# Fitting a minibinder to an alpha/beta fold hydrolase

How can a small protein cover a surface that mixes greasy side chains with hydroxyl groups and charges? This site on an alpha/beta fold hydrolase presents methionine, proline and aromatic rings alongside glutamate and lysine. A 64-residue minibinder meets it with a helix, loops and a strand.

Target sequence: MYYEIHGTGKPLVLLHGGLGVIGMFAQLLPALAESRQVIAVELEAHGRTAHLDRPMSFEQMADDIAALIKQLGLNQADLFGYSLGGGVALHTAIRHPDVVRKLVVVSATYKSDGWYPELRAGMRSINAEAAKAWVGSPMHQAYVSVAPKPEDWPTLVTKMGQLVGQEYDWSEAVSALKTPTMIVVGDADGVRTAHAVEFFELLGGGKRDGGWDGSGMSNARLAILPATTHYNIFSSPALAAVVIPFLDAPTPEAK

Starting binder: SDWWFTEYAFRLMFLGAAGLATDEMLDRFVRPSEAAGIRVEVERVPREDTDDPDKTFVVIRRLN

In silico complex, binder last:
């Protein structure tokens, strides 16, 4: 799995969105790397990482992230995932809680009906024919500019469509998750705003008043960024501004 | 690079694959992109998985 290391300090693994590459974080990555070690990865079949002779799955990509953390000699790392990478980061914390210190999930869901219906229709329409039609598009050009085997573009698109087009409900696993987790969405994102609140509540958030001294706060956090879409959130200065305080805050002791 | 353009283009092509990208939506993408100095080509490509001539893929290309 291809990765790059930027900056020094507490480790953070940074996961891109579907059809993305590390380069999509041109603004976010430097902002994070000012105060921490950023380990930016390219997921299975994406960018510089080769596809494998198997279906793409959240579980397998999560296991690859956990293996990377161990290979680098790290006891734990923070995770930050955007969109597809948010699902992968979530599954990494669910499957490998011991290697994940804090989790940031940006513009992602715990249930497939958490996306607006038009996005679900688009996800189910991604296939090998779409891959052929999209040759010469900006995301095709982004892929071929870095991919060792640019002819693997149809394999990437086909596998991603098979993955993201599935119905899922991870409610039970999320409700059991103990990892301090921040949910971030835009108020005009592809994730239904109510779904982001439900996600936060499943993590133990929003259950009571925090009290005068904050003693009632859960270890879950929620940010809904105003005037922010699925397509501009990763370039918004507000994203790092809300995430960094969460990562820097002391980890609450388990009860 | 202009990753904002890549992601907006992807979204429109994504919606286009579902038959949800209108000419008005494409114009609303093209005009601001051209104001930002990006030359944009938009193409509707017939789908081979159906005989319906109204079902197309939307393809967006940057010319500069």
């Amino acid at each position: 799995m291809y990765y790059e290391i930027h900056g020094t300090g507490k480790p953070l693994v940074l996961l891109h969105g579907g059809l993305g590459v590390i380069g999509m974080f041109a603004q976010l990555l430097p902002a994070l790397a000012e105060s921490r070690q950023v380990i930016a990865v390219e997921l299975e079949a994406h960018g510089r990482t080769a596809h494998l002779d198997r279906p793409m799955s959240f579980e397998q990509m999560a296991d690859d992230i956990a293996a990377l953390i161990k290979q680098l000699g790290l006891n734990q790392a923070d995770l930050f995932g955007y969109s597809l990478g948010g699902g992968v980061a979530l599954h990494t914390a669910i499957r490998h809680p011991d290697v994940v210190r804090k989790l940031v999930v940006v513009s992602a869901t715990y249930k497939s009906d958490g996306w607006y219906p038009e996005l679900r229709a688009g996800m189910r329409s991604i296939n090998a024919e779409a891959a052929k039609a999209w040759v010469g598009s900006p995301m095709h050009q982004a892929y071929v500019s870095v991919a060792p085997k640019p002819e693997d573009w149809p394999t990437l698109v086909t596998k991603m469509g098979q993955l993201v087009g599935q119905e899922y409900d991870w409610s039970e696993a999320v409700s059991a998750l103990k990892t301090p987790t921040m949910i971030v969405v835009g108020d005009a994102d592809g994730v239904r705003t109510a779904h982001a609140v439900e996600f936060f509540e499943l993590l133990g958030g929003g259950k009571r008043d925090g009290g005068w001294d904050g003693s009632g706060m859960s270890n879950a956090r929620l940010a809904i960024l105003p005037a922010t879409t699925h397509y501009n959130i990763f370039s918004s200065p507000a994203l790092a501004a809300v995430v960094i305080p969460f990562l820097d805050a002391p980890t609450p002791e388990a009860k | 690079s202009d990753w904002w353009f890549t992601e907006y283009a992807f979204r429109l092509m994504f919606l286009g694959a579902a038959g949800l990208a209108t000419d008005e939506m494409l114009d609303r993408f093209v005009r601001p992109s051209e104001a930002a100095g990006i030359r944009v080509e938009v193409e509707r490509v017939p789908r081979e998985d159906t005989d319906d001539p109204d079902k197309t893929f939307v393809v967006i290309r940057r010319l500069n």

Every structure and binding outcome here is computed, and none is measured. Each design modifies the incumbent, the best binder so far. Residues belong to the binder unless identified as the target's.

## 1. E7L, A9M, E48D

Q: On the helix, Glu7 touches target Tyr231 and Phe234, and Ala9 touches target Pro138. Loop residue Glu48 forms a salt bridge with target Lys132 and a backbone hydrogen bond with target Glu129. Do E7L, A9M and E48D weaken or strengthen the association?

A: They are predicted to weaken it, so the starting binder stays. Leu7 adds target Met139 and Met9 finds no new partner, while Asp48 loses both bonds and remains near target Glu129. The shorter acid may be responsible, but it is not tested alone.

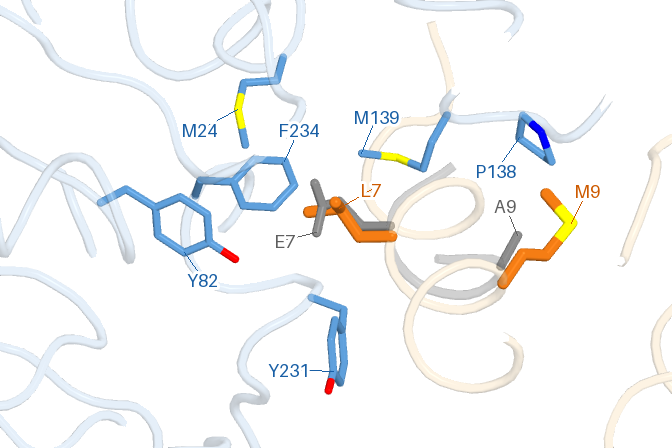
E7L and A9M near target Pro138, Tyr231 and Phe234, with old side chains gray, new ones orange and target residues blue. These views use one predicted model apiece and draw its polar contacts as dashes; the description keeps to bonds found in a majority of the models.

## 2. E7Q, D49S, F57L

Q: Glu7 lies against target Tyr231 and Phe234, loop residue Asp49 beside target Glu129, and strand residue Phe57 across target Glu129, Ala130 and Ala133. Do E7Q, D49S and F57L give better affinity than the incumbent has?

A: Yes, better predicted affinity, and all three carry forward. Gln7 hydrogen-bonds to target Tyr82, Ser49 adds a hydrogen bond to target Glu129, and Leu57 keeps the same neighbours. Replacing acids with neutral donors plausibly helps, though the credit cannot be divided.

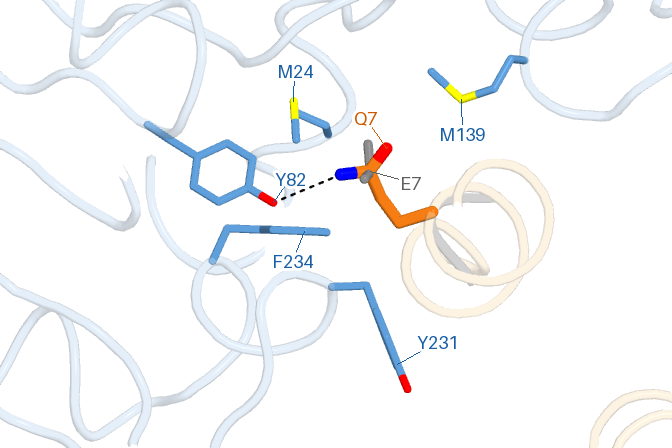
E7Q with target Tyr82, Tyr231 and Phe234.

## 3. F5D

Q: Phe5, early in the helix, rests on target Pro138. Say we engineer F5D into the binder. Gain, loss, or no real change?

A: A large predicted loss. Asp5 has no stable target contact, and the Gln7 hydrogen bond and Glu48 salt bridge also disappear. A small carboxylate probably cannot replace an aromatic face against proline.

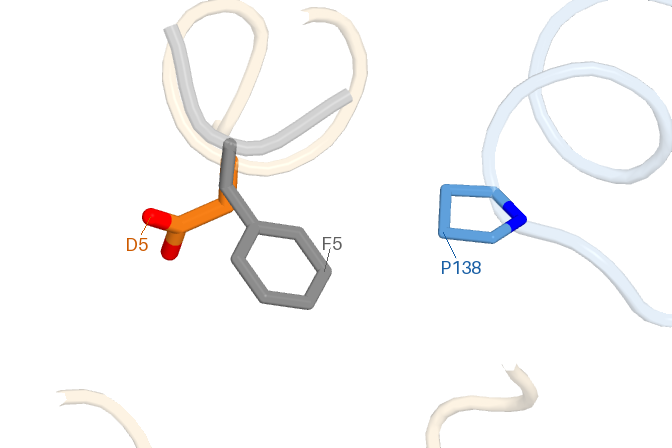
F5D beside target Pro138.

## 4. R11N

Q: Helix residue Arg11 leans on target Tyr231. For binding, is R11N an upgrade or a downgrade?

A: A predicted upgrade, and the new incumbent. Asn11 keeps that contact and hydrogen-bonds to the tyrosine. The bond need not be the cause, since shedding a long, charged side chain may itself help.

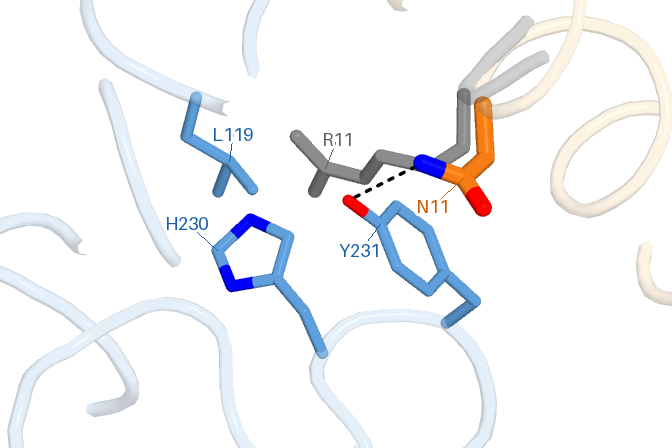
R11N with target Leu119, His230 and Tyr231.

## 5. L15A, A17L, E48D

Q: On the helix, Leu15 touches target Glu118, and Ala17 makes a backbone hydrogen bond with target Ser125. Glu48 pairs with target Lys132. Do L15A, A17L and E48D weaken or strengthen the association?

A: They greatly weaken it in the model. Leu17 reaches target Ser125, Ile126 and Trp134, but Ala15 loses steady contact and Asp48 loses the salt bridge. Either shortening could hurt, as could the bulk at position 17.

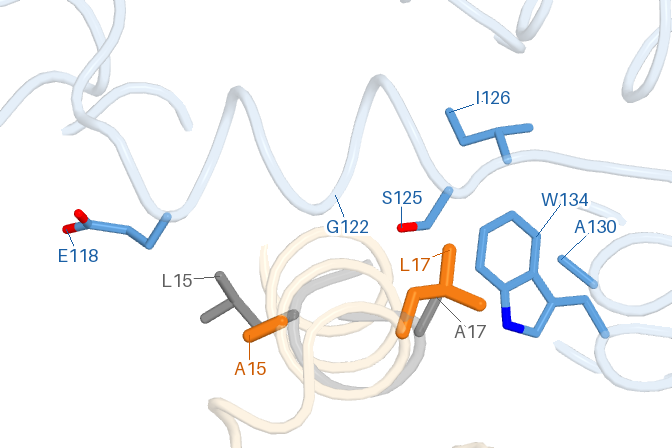
A17L and L15A with target Glu118, Ser125, Ile126 and Trp134.

## 6. T6I, F10I, A17L

Q: Along the helix, Thr6 meets target Pro138 and Met139, Phe10 meets target Leu19, Trp134 and Met139, and Ala17 bonds to target Ser125. Do T6I, F10I and A17L improve on the incumbent's affinity?

A: No, predicted affinity is far poorer. The binder cannot be placed reliably, so there are no new contacts to explain the result.

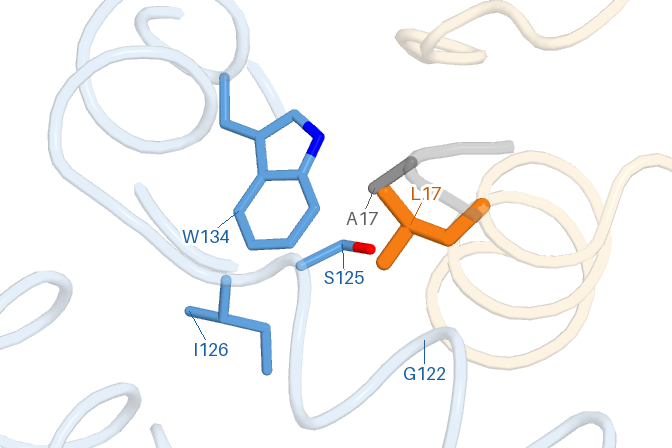
A17L with target Gly122, Ser125, Ile126 and Trp134.

## 7. N11Y

Q: Asn11 touches and hydrogen-bonds to target Tyr231. Say we introduce N11Y. Gain, loss, or no real change?

A: No real change in predicted binding, so Asn11 stays. Tyr11 keeps the contact without the hydrogen bond, suggesting that the bond is dispensable or that ring packing compensates.

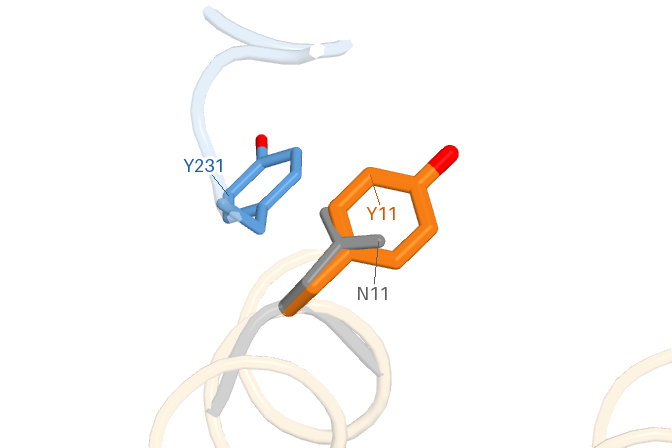
N11Y beside target Tyr231.

## 8. Q7G

Q: Gln7 hydrogen-bonds to target Tyr82 and touches target Phe234. Is Q7G an upgrade or a downgrade?

A: A steep predicted downgrade. Gly7 only grazes target Tyr231, and Trp3 and Tyr8 lose contact with target Met139 and Tyr231, respectively. Glycine probably leaves a gap and may also loosen the helix.

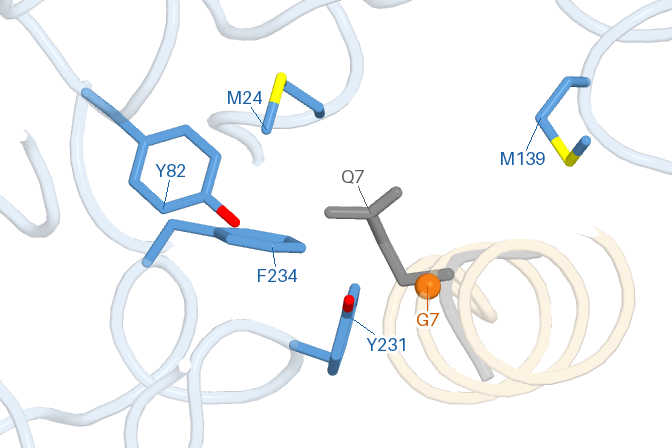
Q7G with target Tyr82, Met139, Tyr231 and Phe234.

## 9. F5M

Q: The Phe5 ring sits against target Pro138. Does F5M weaken or strengthen the association?

A: It weakens the modelled association. Met5 finds no lasting contact with the target. Hydrophobicity alone seems insufficient here, and a flat ring may suit proline better than a flexible chain does.

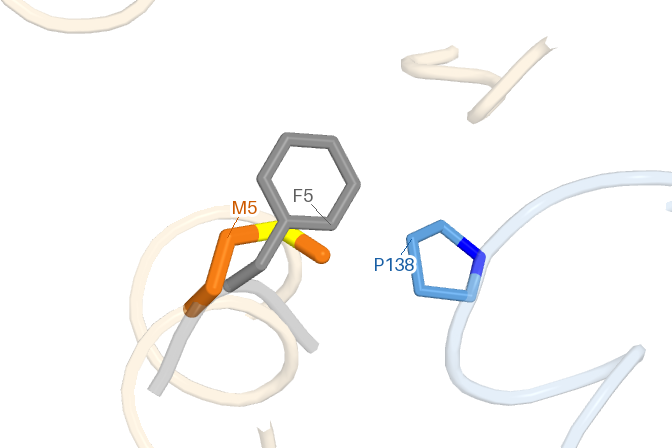
F5M beside target Pro138.

## 10. F14M

Q: Helix residue Phe14 covers target Leu119, Gly122, Met123 and Ile126. Does F14M give better affinity than the incumbent has?

A: Yes, better computed affinity, and F14M carries forward. Met14 keeps all those partners except target Leu119, while Gln7 regains target Tyr231. Flexible methionine may settle more comfortably against the target helix, though the contacts do not clearly explain the gain.

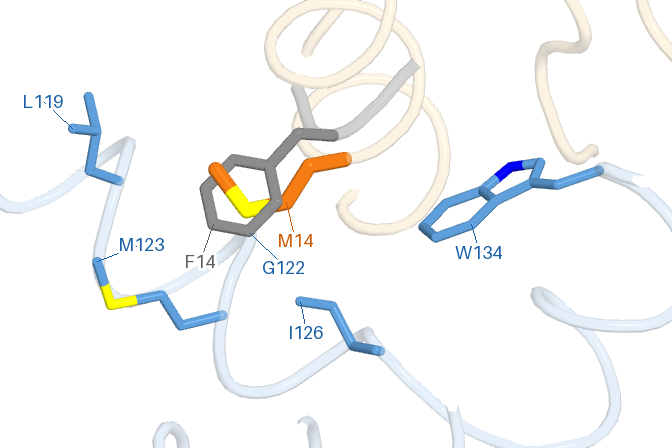
F14M with target Leu119, Gly122, Met123 and Ile126.

## 11. N11F

Q: Asn11 still hydrogen-bonds to target Tyr231. Say we build in N11F. Gain, loss, or no real change?

A: No real change is predicted, and the incumbent stays. Phe11 touches target Leu119 and Tyr231, so added nonpolar contact may offset the missing bond.

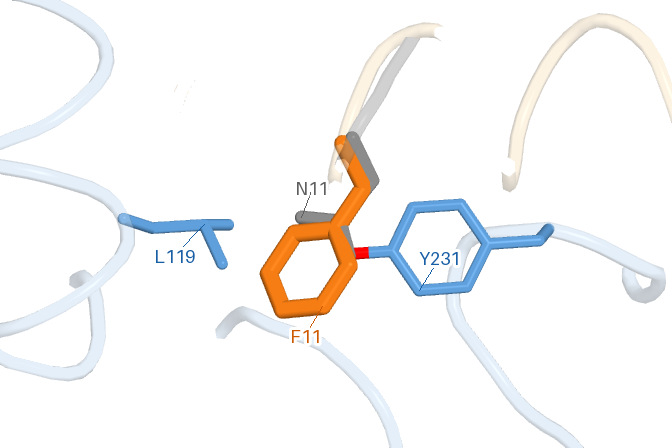
N11F with target Leu119 and Tyr231.

## 12. Q7G, N11Y, S49D

Q: Gln7, Asn11 and Ser49 hydrogen-bond to target Tyr82, Tyr231 and Glu129, respectively. Is combining Q7G, N11Y and S49D an upgrade or a downgrade?

A: A predicted downgrade. Those bonds vanish, although Tyr11 reaches target Leu119. Given design 8, glycine is the leading suspect, and repulsion between Asp49 and target Glu129 may contribute.

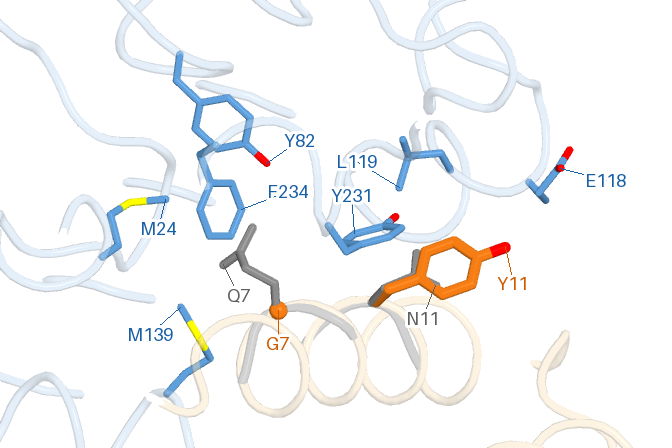
Q7G and N11Y with target Tyr82, Leu119 and Tyr231.

## 13. F5H, A18E, R61L

Q: Phe5 touches target Pro138, helix residue Ala18 touches target Ala121, and strand residue Arg61 touches target Gly136. Do F5H, A18E and R61L weaken or strengthen the association?

A: They sharply weaken it in the prediction. Glu18 and Leu61 keep those partners, but His5 only brushes the proline. That echoes the other substitutions at position 5, although the charge changes could also matter.

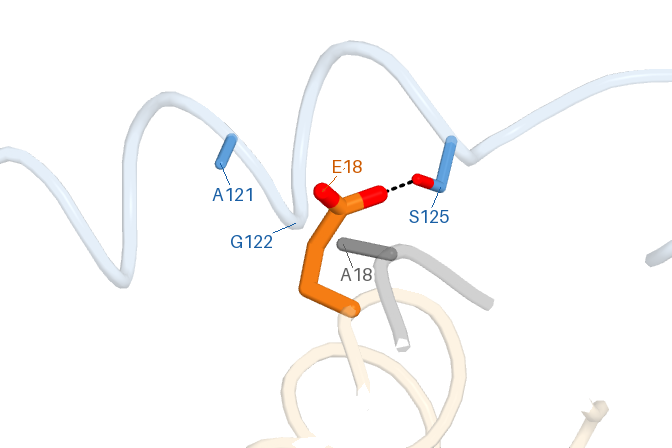
A18E with target Ala121, Gly122 and Ser125.

## 14. T6Y, Q7G, L57M

Q: Thr6 contacts target Pro138 and Met139, Gln7 bonds to target Tyr82, and Leu57 spans target Glu129, Ala130 and Ala133. Do T6Y, Q7G and L57M give better affinity?

A: No, much poorer predicted affinity. Tyr6 gains a hydrogen bond to the backbone of target Leu19, but Gly7 loses nearly all contact and Met57 leaves target Ala130. Glycine could account for the drop, so the other substitutions remain hard to judge.

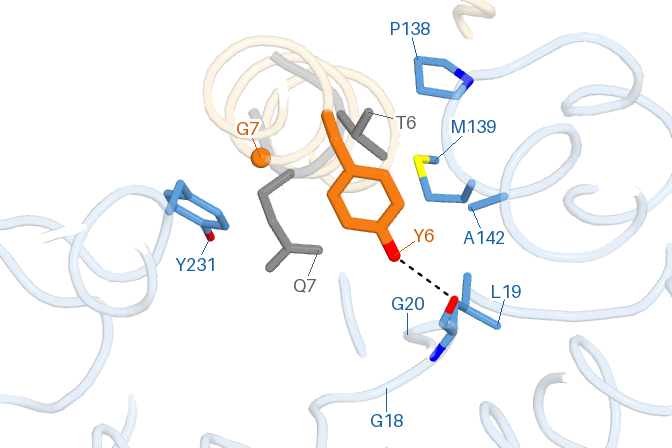
T6Y and Q7G with target Leu19, Pro138, Met139 and Tyr231.

## 15. Q7T, N11F, M14R

Q: Gln7 bonds to target Tyr82 and Asn11 to target Tyr231, while Met14 touches target Gly122, Met123 and Ile126. Say we engineer in Q7T, N11F and M14R. Gain, loss, or no real change?

A: No real change in computed binding, so the incumbent stays. Thr7 lacks the hydrogen bond but still touches target Tyr231 and Phe234. Phe11 adds target Leu119, and Arg14 loses target Met123. Packing at position 7 may matter more than the bond, unless the substitutions offset one another.

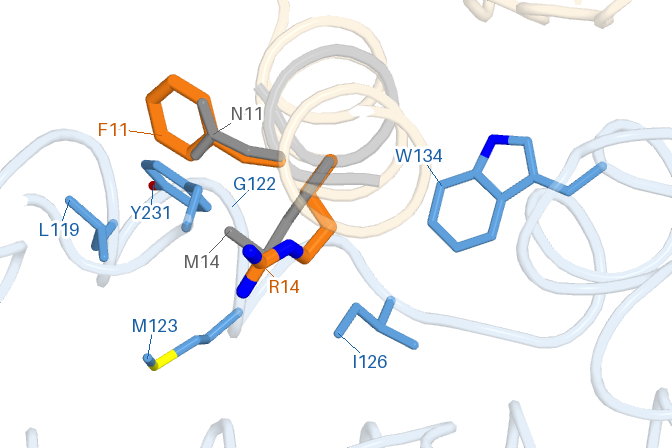
M14R and N11F with target Leu119, Gly122, Ile126 and Tyr231.

## What this target wants

The best binder is design 10, which carries E7Q, R11N, F14M, D49S and F57L and is predicted to bind far better than the start.

Final sequence: SDWWFTQYAFNLMMLGAAGLATDEMLDRFVRPSEAAGIRVEVERVPRESTDDPDKTLVVIRRLN

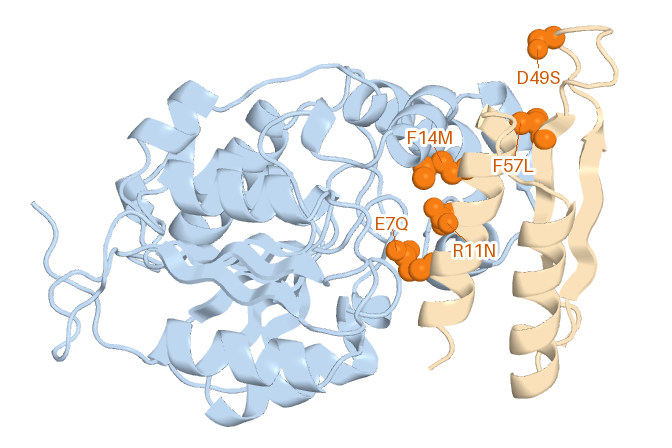
The final complex, with the target pale blue, the binder pale orange and side chains that differ from the start as orange spheres.

The predictions favor a largely hydrophobic helix face. Phenylalanine at position 5, against target Pro138, beats aspartate and methionine, while methionine beats phenylalanine at position 14. Trp3 and Phe10 make broad nonpolar contacts, though neither is tested alone.

Among the target's aromatic rings, position 7 appears to suit a neutral polar side chain such as glutamine, and glycine is best avoided. Position 11 favors asparagine over arginine and accepts tyrosine or phenylalanine about equally well.

Near target Glu129 and Lys132, the favored loop has Glu48 for the salt bridge and a neutral Ser49. Aspartate at either position and leucine at position 17 deserve caution, although that evidence comes only from combined substitutions.